The site on this bacterial luciferase domain-containing protein poses a mixed chemical problem: its largely helical surface sets hydrophobic side chains among glutamates and arginines, so an antibody has to cover the greasy parts without leaving buried charges unpaired. The structures and binding effects described here were computed, not measured, and may be mistaken.

Target sequence: MPDTLSPSQQITQAVTSWPGVEAGPGRRGEFAFTVSGREIGHLHGDHAAHFAFPKDVAASLKDEGRVVDHPVFPGKVGPAARRIADEQDIRAVIELMRLNYERVVARHGVPEAA

Starting Fv, numbered sequentially along each chain: VH: QVQLQESGPGLVKPSETLSLTCTVSGFIKIYDLWHWVRQAPGKGLEWLGVIFLGTTTLYNTPFTSRLTISVDTSKNQFSLKLSSVTAADTAVYYCARRDFMALAHWGQGTLVTVSS VL: EIVLTQSPDFQSVTPKEKVTITCRASQSVYDNLHWYQQKPDQSPKLLIKHASTLQSGIPSRFSGSGSGTDFTLTINSLEAEDAATYYCQQYFSFSITFGQGTKLEIK

The two are predicted to dock like this:
């Protein structure tokens, strides 16, 4: 039974369990997660996750190989991406979403009526 | 394997600032999740706050006006300052690293006594 | 804030027997509930993460179960070295809270 969850379903199940997270399709077919009206990341099917990070955070994550350049913004430091190929990638994406979630919550709080 | 060690004065006078440093045996990354937790003698565990992403902090609500957590990656250290202390702040102070949602790595703790 | 209430506060236990400790959350924390062991004069040690996942290096006699608001830590064949205080912890909301602790002593 749980063996039928796709990568995107596993990520969605984990990320939407966090207080105040909303999820839904975006304008270009991506599947986005938000808290307090701010995106923490989005998915393209089962194969890629995209993020925006502060430049120093993104640089550190890229130096350690946890993310790569966002394909739409080559040369931009803040935008980042992670391919999803295995279970390690699924866990890494959830952790990256959490990093942004906590950043947003630290600045803007959590919506109460979740 | 990461190792954490708290250091700082064991005795602090009331109304002064409690100041502690946690030294990390490995390299501190900007995305690491560094916490402070304390435990008053004979009491339970109390979370104080976390620092991550260089300067981003979340503090437990009772401490928001008195607590400052900072990190110095060049020294592999992060620090706690708690201002205006009283006897109620006497506790063992622990530093810890969080793995995702759980505090997997703890320092040995250092007792700080607030007394005249 | 999410309050975690443990039961019992204290229990005197016999080696080789099964011990059960509960943790109740004031609102759902899904599976974001974690268990720690603290022996006298030692730092807390992570036992169980995410309700039921055993931390590396922890003996298999420890197990966790539950979701939502009601969680259980089980020691299936108590050993003398398990005398300690046990804490549950959540990080479902934006702040961490711990239960008040459950102290186990050997009879």
């Amino acid at each position: 039974m749980p063996d039928t969850l796709s990568p995107s379903q596993q990520i969605t199940q984990a990320v939407t369990s966090w207080p105040g997270v909303e999820a839904g399709p975006g304008r270009r077919g991506e599947f986005a997660f938000t808290v307090s009206g701010r995106e923490i990341g989005h998915l393209h099917g089962d194969h890629a996750a995209h993020f925006a990070f502060p430049k120093d955070v993104a640089a550190s994550l890229k130096d350690e190989g946890r993310v790569v350049d966002h394909p739409v913004f080559p040369g931009k430091v803040g935008p980042a991406a992670r391919r999803i190929a295995d279970e390690q990638d699924i866990r890494a994406v959830i952790e990256l979403m959490r990093l942004n979630y906590e950043r947003v919550v630290a600045r803007h709080g959590v919506p109460e009526a979740a | 394997q990461v190792q954490l060690q708290e250091s700082g004065p064991g005795l602090v006078k009331p109304s002064e600032t409690l100041s502690l440093t946690c030294t990390v045996s490995g390299f501190i990354k900007i995305y690491d999740l560094w916490h402070w937790v304390r435990q008053a003698p004979g009491k339970g565990l109390e979370w104080l706050g976390v620092i991550f992403l260089g300067t981003t902090t979340l503090y437990n609500t009772p401490f928001t006006s008195r607590l400052t957590i900072s990190v110095d990656t060049s020294k592999n250290q992060f620090s706690l300052k708690l201002s205006s202390v009283t006897a109620a702040d006497t506790a063992v102070y622990y530093c810890a690293r969080r793995d995702f949602m759980a505090l997997a790595h703890w320092g040995q703790g250092t007792l700080v006594t607030v007394s005249s | 804030e999410i309050v975690l209430t443990q039961s019992p506060d204290f229990q005197s236990v016999t080696p080789k027997e099964k011990v059960t400790i509960t943790c109740r959350a004031s609102q759902s924390v899904y599976d974001n509930l974690h268990w720690y062991q603290q022996k006298p004069d030692q730092s807390p040690k992570l036992l169980i993460k995410h309700a039921s996942t055993l931390q590396s290096g922890i003996p298999s006699r420890f197990s966790g179960s539950g979701s939502g608001t009601d969680f259980t830590l089980t020691i299936n064949s108590l050993e003398a070295e398990d005398a300690a205080t046990y804490y549950c912890q959540q990080y479902f909301s934006f702040s961490i809270t711990f239960g008040q602790g459950t102290k186990l002593e050997i009879k």

At the start, the heavy-chain loops lay against target residues D56 to R66 and the helix around target E102. The light chain reached target S17, W18 and P19, along with V105 and V110.

The first candidate, heavy-chain T57N+R98N with light-chain Y30N+F92Y, was a far poorer predicted binder than the start. It removed the heavy-chain arginine that paired with target E102 and the light-chain ring resting on target S17. No reliable complex emerged, and the blame could not be divided among the edits.

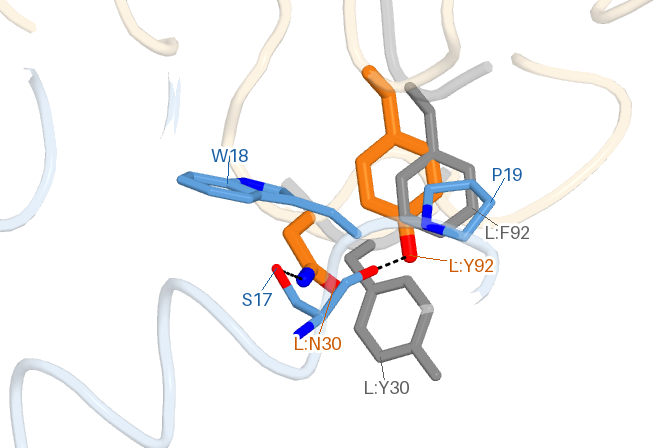
Light-chain F92Y+Y30N beside target S17, W18 and P19, with old side chains gray, new ones orange and target residues blue. Each close-up shows one of several predicted models, with close polar atoms joined by dashes; the discussion ignores those that don't recur across predictions.

Light-chain N32Y left predicted binding about the same. The asparagine had no consistent partner, whereas the tyrosine lay against target W18 and hydrogen-bonded to it. That added contact brought no clear benefit, and the edit was not kept.

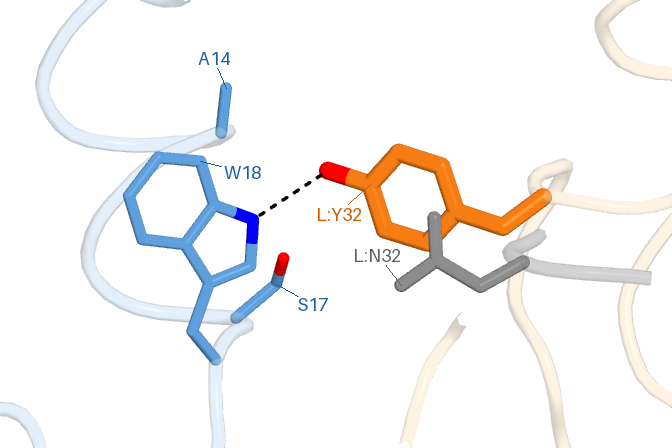
Light-chain N32Y near target A14, S17 and W18.

Heavy-chain Y31F+F52N+L53Y+T57I was predicted to impair binding. Heavy-chain F52 and L53 had both covered target L99 and R103, while heavy-chain Y31 lay by target E64 and R66. Trading a phenyl ring for a small amide may have cost hydrophobic coverage, but the model was too uncertain to show the new contacts.

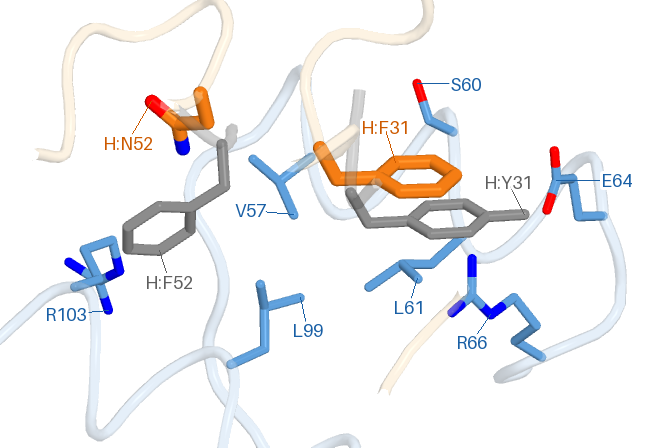
Heavy-chain Y31F+F52N with target E64, R66, L99 and R103.

With heavy-chain R98S and light-chain F94Q, predicted binding was much weaker. Serine could not replace the salt bridge to target E102, and glutamine put a polar group where a ring had covered target V105 and V110. Either loss could have mattered, and the antibody could not be placed with confidence.

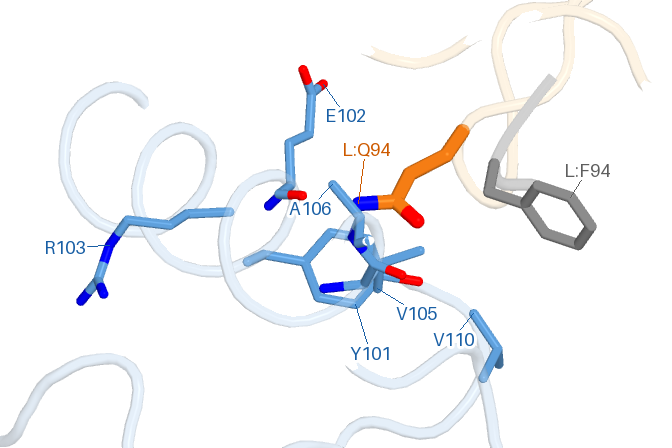
Light-chain F94Q, laid onto the earlier design's pose, near target V105 and V110.

Heavy-chain R98T alone made a far poorer predicted binder. Threonine is short and neutral, with neither the reach nor the charge to pair with target E102 as arginine had. Although the new geometry was unresolved, this single edit pointed to the salt bridge as an anchor, and its loss could account for the earlier candidates lacking that arginine.

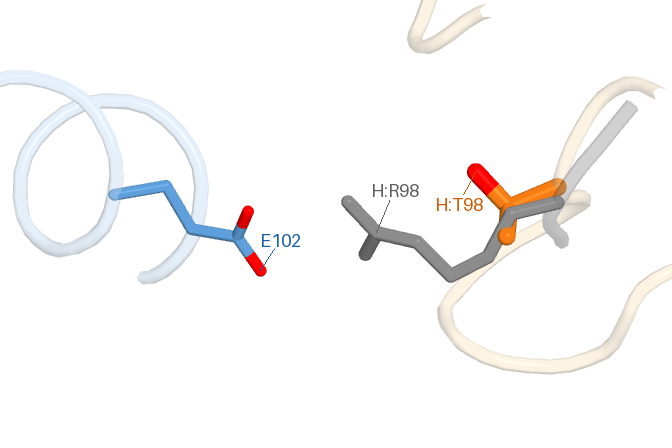
Heavy-chain R98T and target E102.

Heavy-chain I30Q+F52Y was predicted to impair binding severely. The isoleucine had leaned on target D56 and V57, and the phenylalanine on target L99, E102 and R103. Both edits added polar groups, which are costly to bury without partners, though no dependable structure was available to test that explanation.

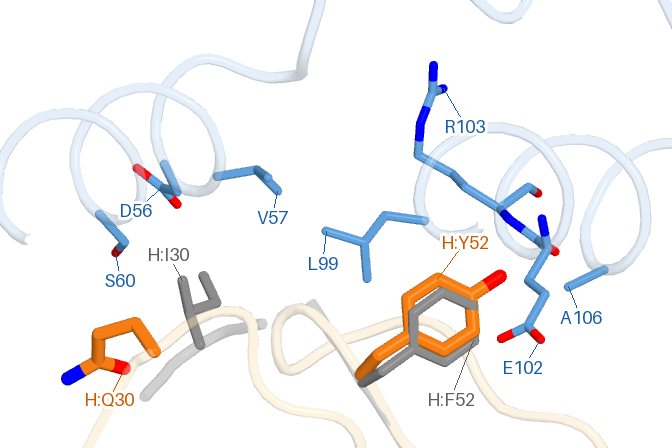
Heavy-chain I30Q+F52Y with target D56, V57, L99 and R103.

Heavy-chain K29R with light-chain F92L made little difference to predicted binding. The arginine stayed against target E64 and added a salt bridge to it. The leucine gave up the ring's packing on target S17, W18 and P19, while a backbone hydrogen bond formed with target R98. Gains and losses may have cancelled, and neither edit was carried forward.

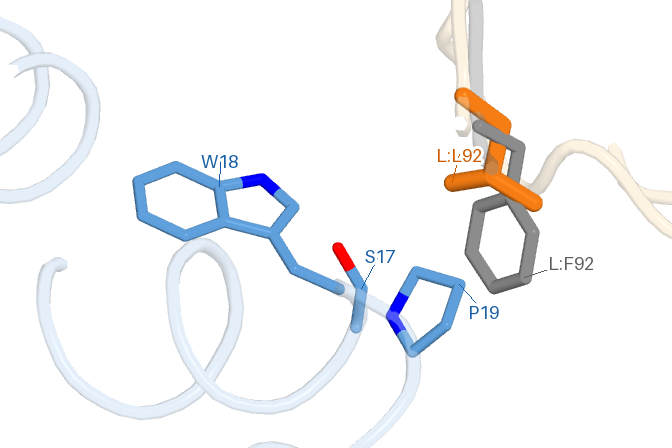
Light-chain F92L beside target S17, W18 and P19.

Heavy-chain F52Q+L53W+T56Y+F100M was about as good a predicted binder as the start. Heavy-chain positions 52 and 53 largely let go, but the new Y56 hydrogen-bonded to target E102 and covered target R103 and A106. Heavy-chain M100 kept target E95 and reached target R91, losing the ring's other contacts. The tyrosine may have compensated for its neighbours, but the start remained the best design so far.

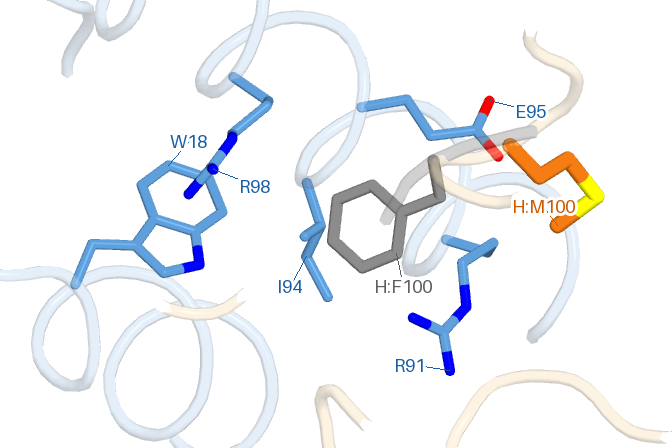
Heavy-chain F100M among target W18, R91, I94, E95 and R98.

For heavy-chain K29Y+T56K+L58V with light-chain S93F, predicted binding was far weaker. These edits removed a positive charge by target E64, added one near target A106, shortened the leucine touching that alanine, and put a bulky ring where serine had grazed target R98. Without a trustworthy complex, the cause stayed open.

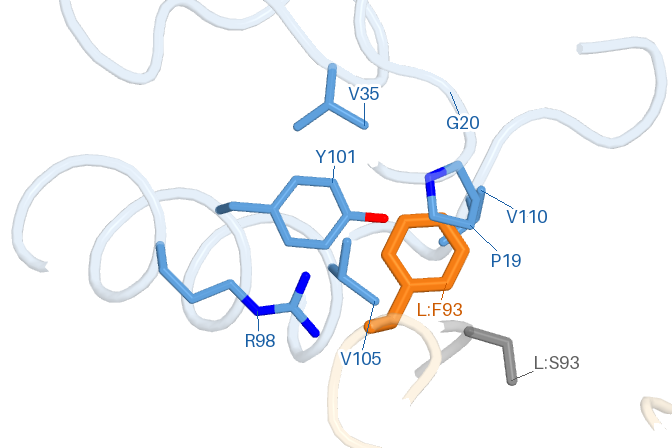
Light-chain S93F, laid onto the earlier design's pose, near target P19, R98 and Y101.

Light-chain Y91W+F92Y was a much poorer predicted binder. Light-chain Y91 had only brushed target R98 and E102, while light-chain F92 covered target S17 to P19. A larger indole might have crowded the nearby salt bridge, but that was only a guess because no clear binding mode was found.

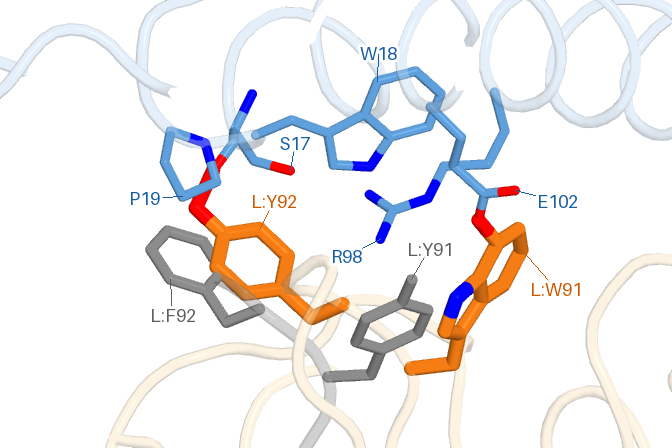
Light-chain Y91W+F92Y with target S17, W18, P19, R98 and E102.

Light-chain S52T+F92Y was predicted to improve binding and became the best design so far. The tyrosine kept a ring against target S17 and P19, though no longer W18, and hydrogen-bonded to the S17 backbone. Light-chain position 52 made no lasting contact before or after. The tyrosine therefore seemed the likelier contributor, although it was not tested alone, and it was probably not the main problem in the earlier candidates containing it.

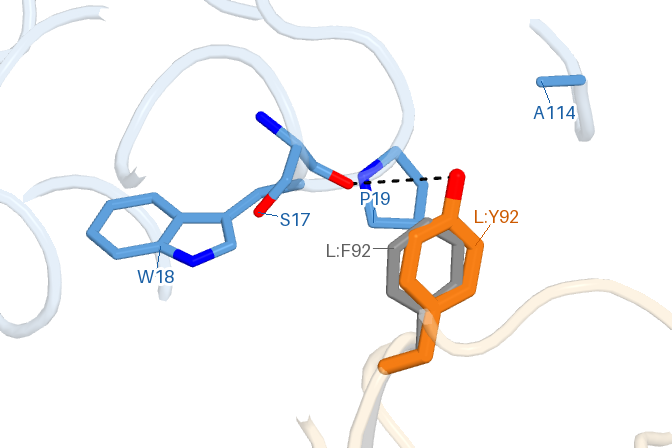
Light-chain F92Y beside target S17, W18 and P19.

On that new background, heavy-chain F52M+R98K gave weaker predicted binding. Lysine preserved the salt bridge to target E102. Methionine still touched that glutamate but lost the ring's contact with target R103, and heavy-chain L53 came away from target V57 and L99. Thinner packing was a plausible cause, though lysine may also have been an imperfect substitute for arginine.

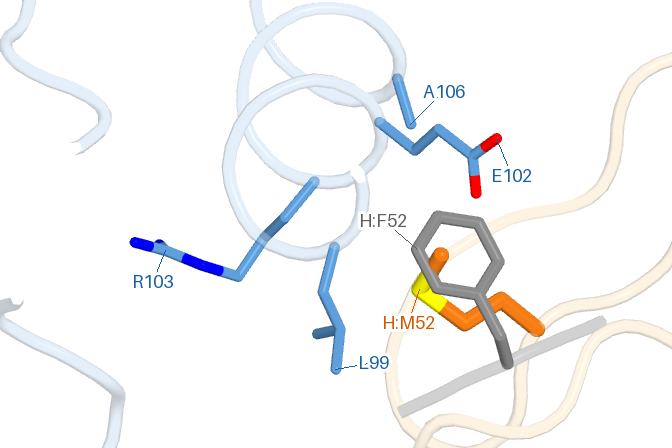
Heavy-chain F52M near target L99, E102, R103 and A106.

Heavy-chain L33V with light-chain Y30V+F94P+S95L was a far better predicted binder, and all four edits were carried forward. Light-chain F94 had spanned target V105 and V110. Now the proline sat against target Y101 and V105, and the leucine, replacing a serine with no stable contact, took over target V110. Sharing this hydrophobic patch between neighbouring residues may have improved the fit, and proline may have stiffened the loop.

The new valines made only glancing contact, heavy-chain V33 with target L99 and light-chain V30 with target S17. Elsewhere, light-chain Y92 gained a backbone hydrogen bond to target R98, and heavy-chain F100 shifted from target R98 to R91. With so much changing together, no single edit could take the credit.

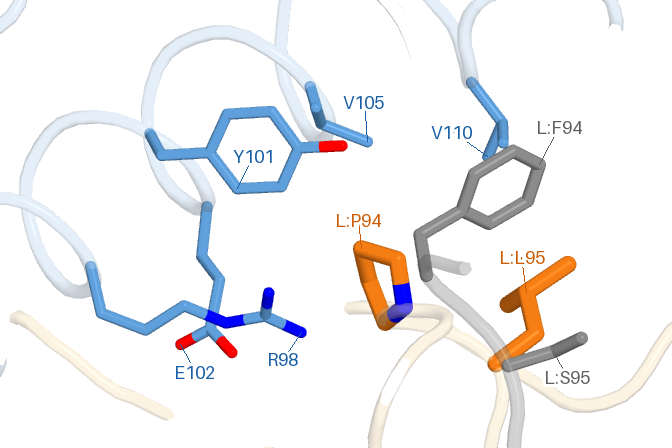
Light-chain F94P+S95L with target Y101, V105 and V110.

Light-chain Y92F+P94V left predicted binding essentially unchanged and was not kept. Phenylalanine lost the hydrogen bond to target S17 but retained the ring packing and the backbone bond to target R98. Valine covered target Y101 and V105 as proline had. In this background, neither the hydroxyl nor proline's rigidity appeared essential.

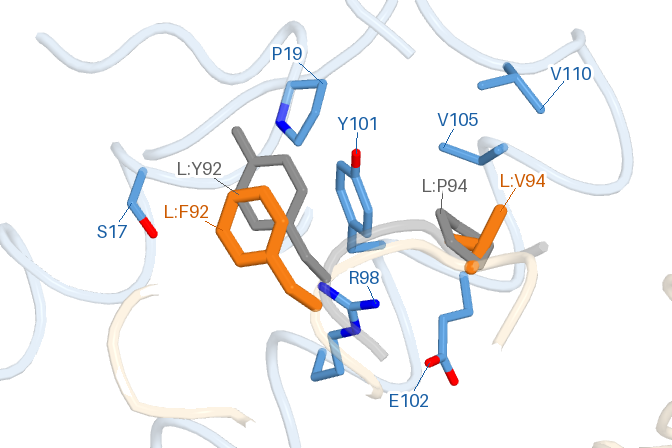
Light-chain Y92F+P94V with target S17, P19, R98, Y101 and V105.

Heavy-chain Y31T+L53V+L58I+F100H was predicted to impair binding greatly. Threonine touched target L61 and hydrogen-bonded to target E64 but covered less than tyrosine had, and heavy-chain K29 lost its salt bridge to that glutamate. Valine no longer reached target V57 and R103, histidine kept target E95 but lost R91, and isoleucine stayed on target A106. Packing lost at several places may have added up.

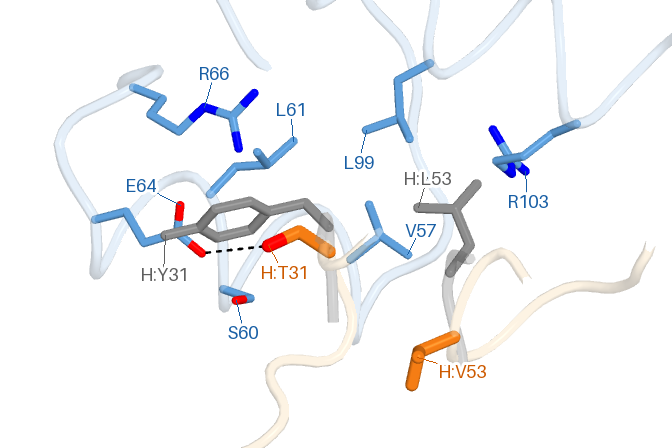
Heavy-chain Y31T+L53V with target V57, L61, E64 and R103.

With heavy-chain Y31V alone, predicted binding was stronger, and the edit was kept. Tyrosine had lain across target S60, L61, E64 and R66, whereas valine sat against target R66 and L99. Heavy-chain I30 gained packing and a backbone hydrogen bond with target E64, and heavy-chain T56 reached target R103, although the heavy-chain K29 salt bridge was lost. The smaller hydrophobic residue may have let the loop settle closer. Losing the tyrosine ring or that bridge was thus unlikely to explain the preceding candidate by itself.

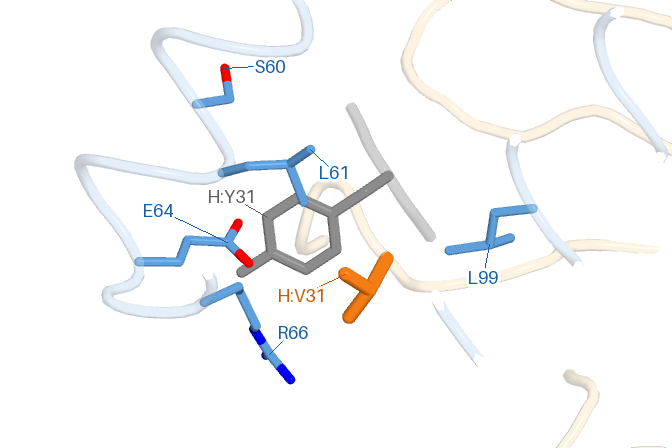
Heavy-chain Y31V among target S60, L61, E64, R66 and L99.

The best design overall carried heavy-chain Y31V+L33V and light-chain Y30V+S52T+F92Y+F94P+S95L, and it was a far better predicted binder than the start.

Its sequence: VH: QVQLQESGPGLVKPSETLSLTCTVSGFIKIVDVWHWVRQAPGKGLEWLGVIFLGTTTLYNTPFTSRLTISVDTSKNQFSLKLSSVTAADTAVYYCARRDFMALAHWGQGTLVTVSS VL: EIVLTQSPDFQSVTPKEKVTITCRASQSVVDNLHWYQQKPDQSPKLLIKHATTLQSGIPSRFSGSGSGTDFTLTINSLEAEDAATYYCQQYYSPLITFGQGTKLEIK

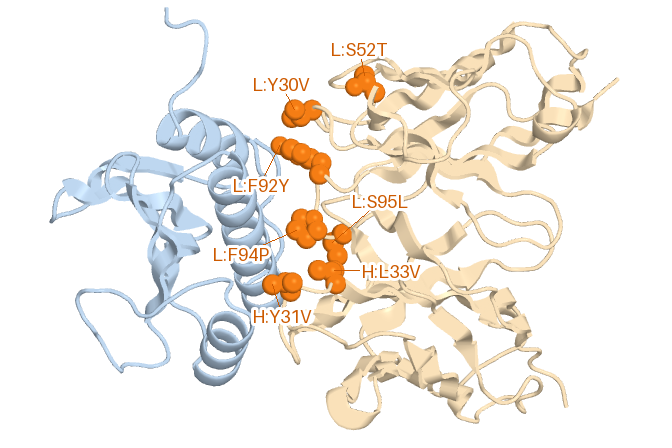
The whole final complex, with the target pale blue, the binder pale orange and side chains that differ from the start as orange spheres.

The predictions favored a long, positive side chain at heavy-chain position 98, preferably arginine, paired with target E102. Around it they favored hydrophobic coverage: heavy-chain F52 and L53 over target V57, L99 and R103, heavy-chain I30 and a compact V31 along target V57 to R66, and heavy-chain F100 and M101 against target R91 and R98. On the light chain, they favored proline or valine at 94 and leucine at 95 for target Y101, V105 and V110, with either tyrosine or phenylalanine at 92 beside target S17 and P19.

The clearest thing to avoid was a short, neutral residue at heavy-chain position 98. Less certainly, since those edits came in groups, the predictions also disfavored making heavy-chain positions 52 and 53 smaller or more polar unless a neighbour took over their contacts.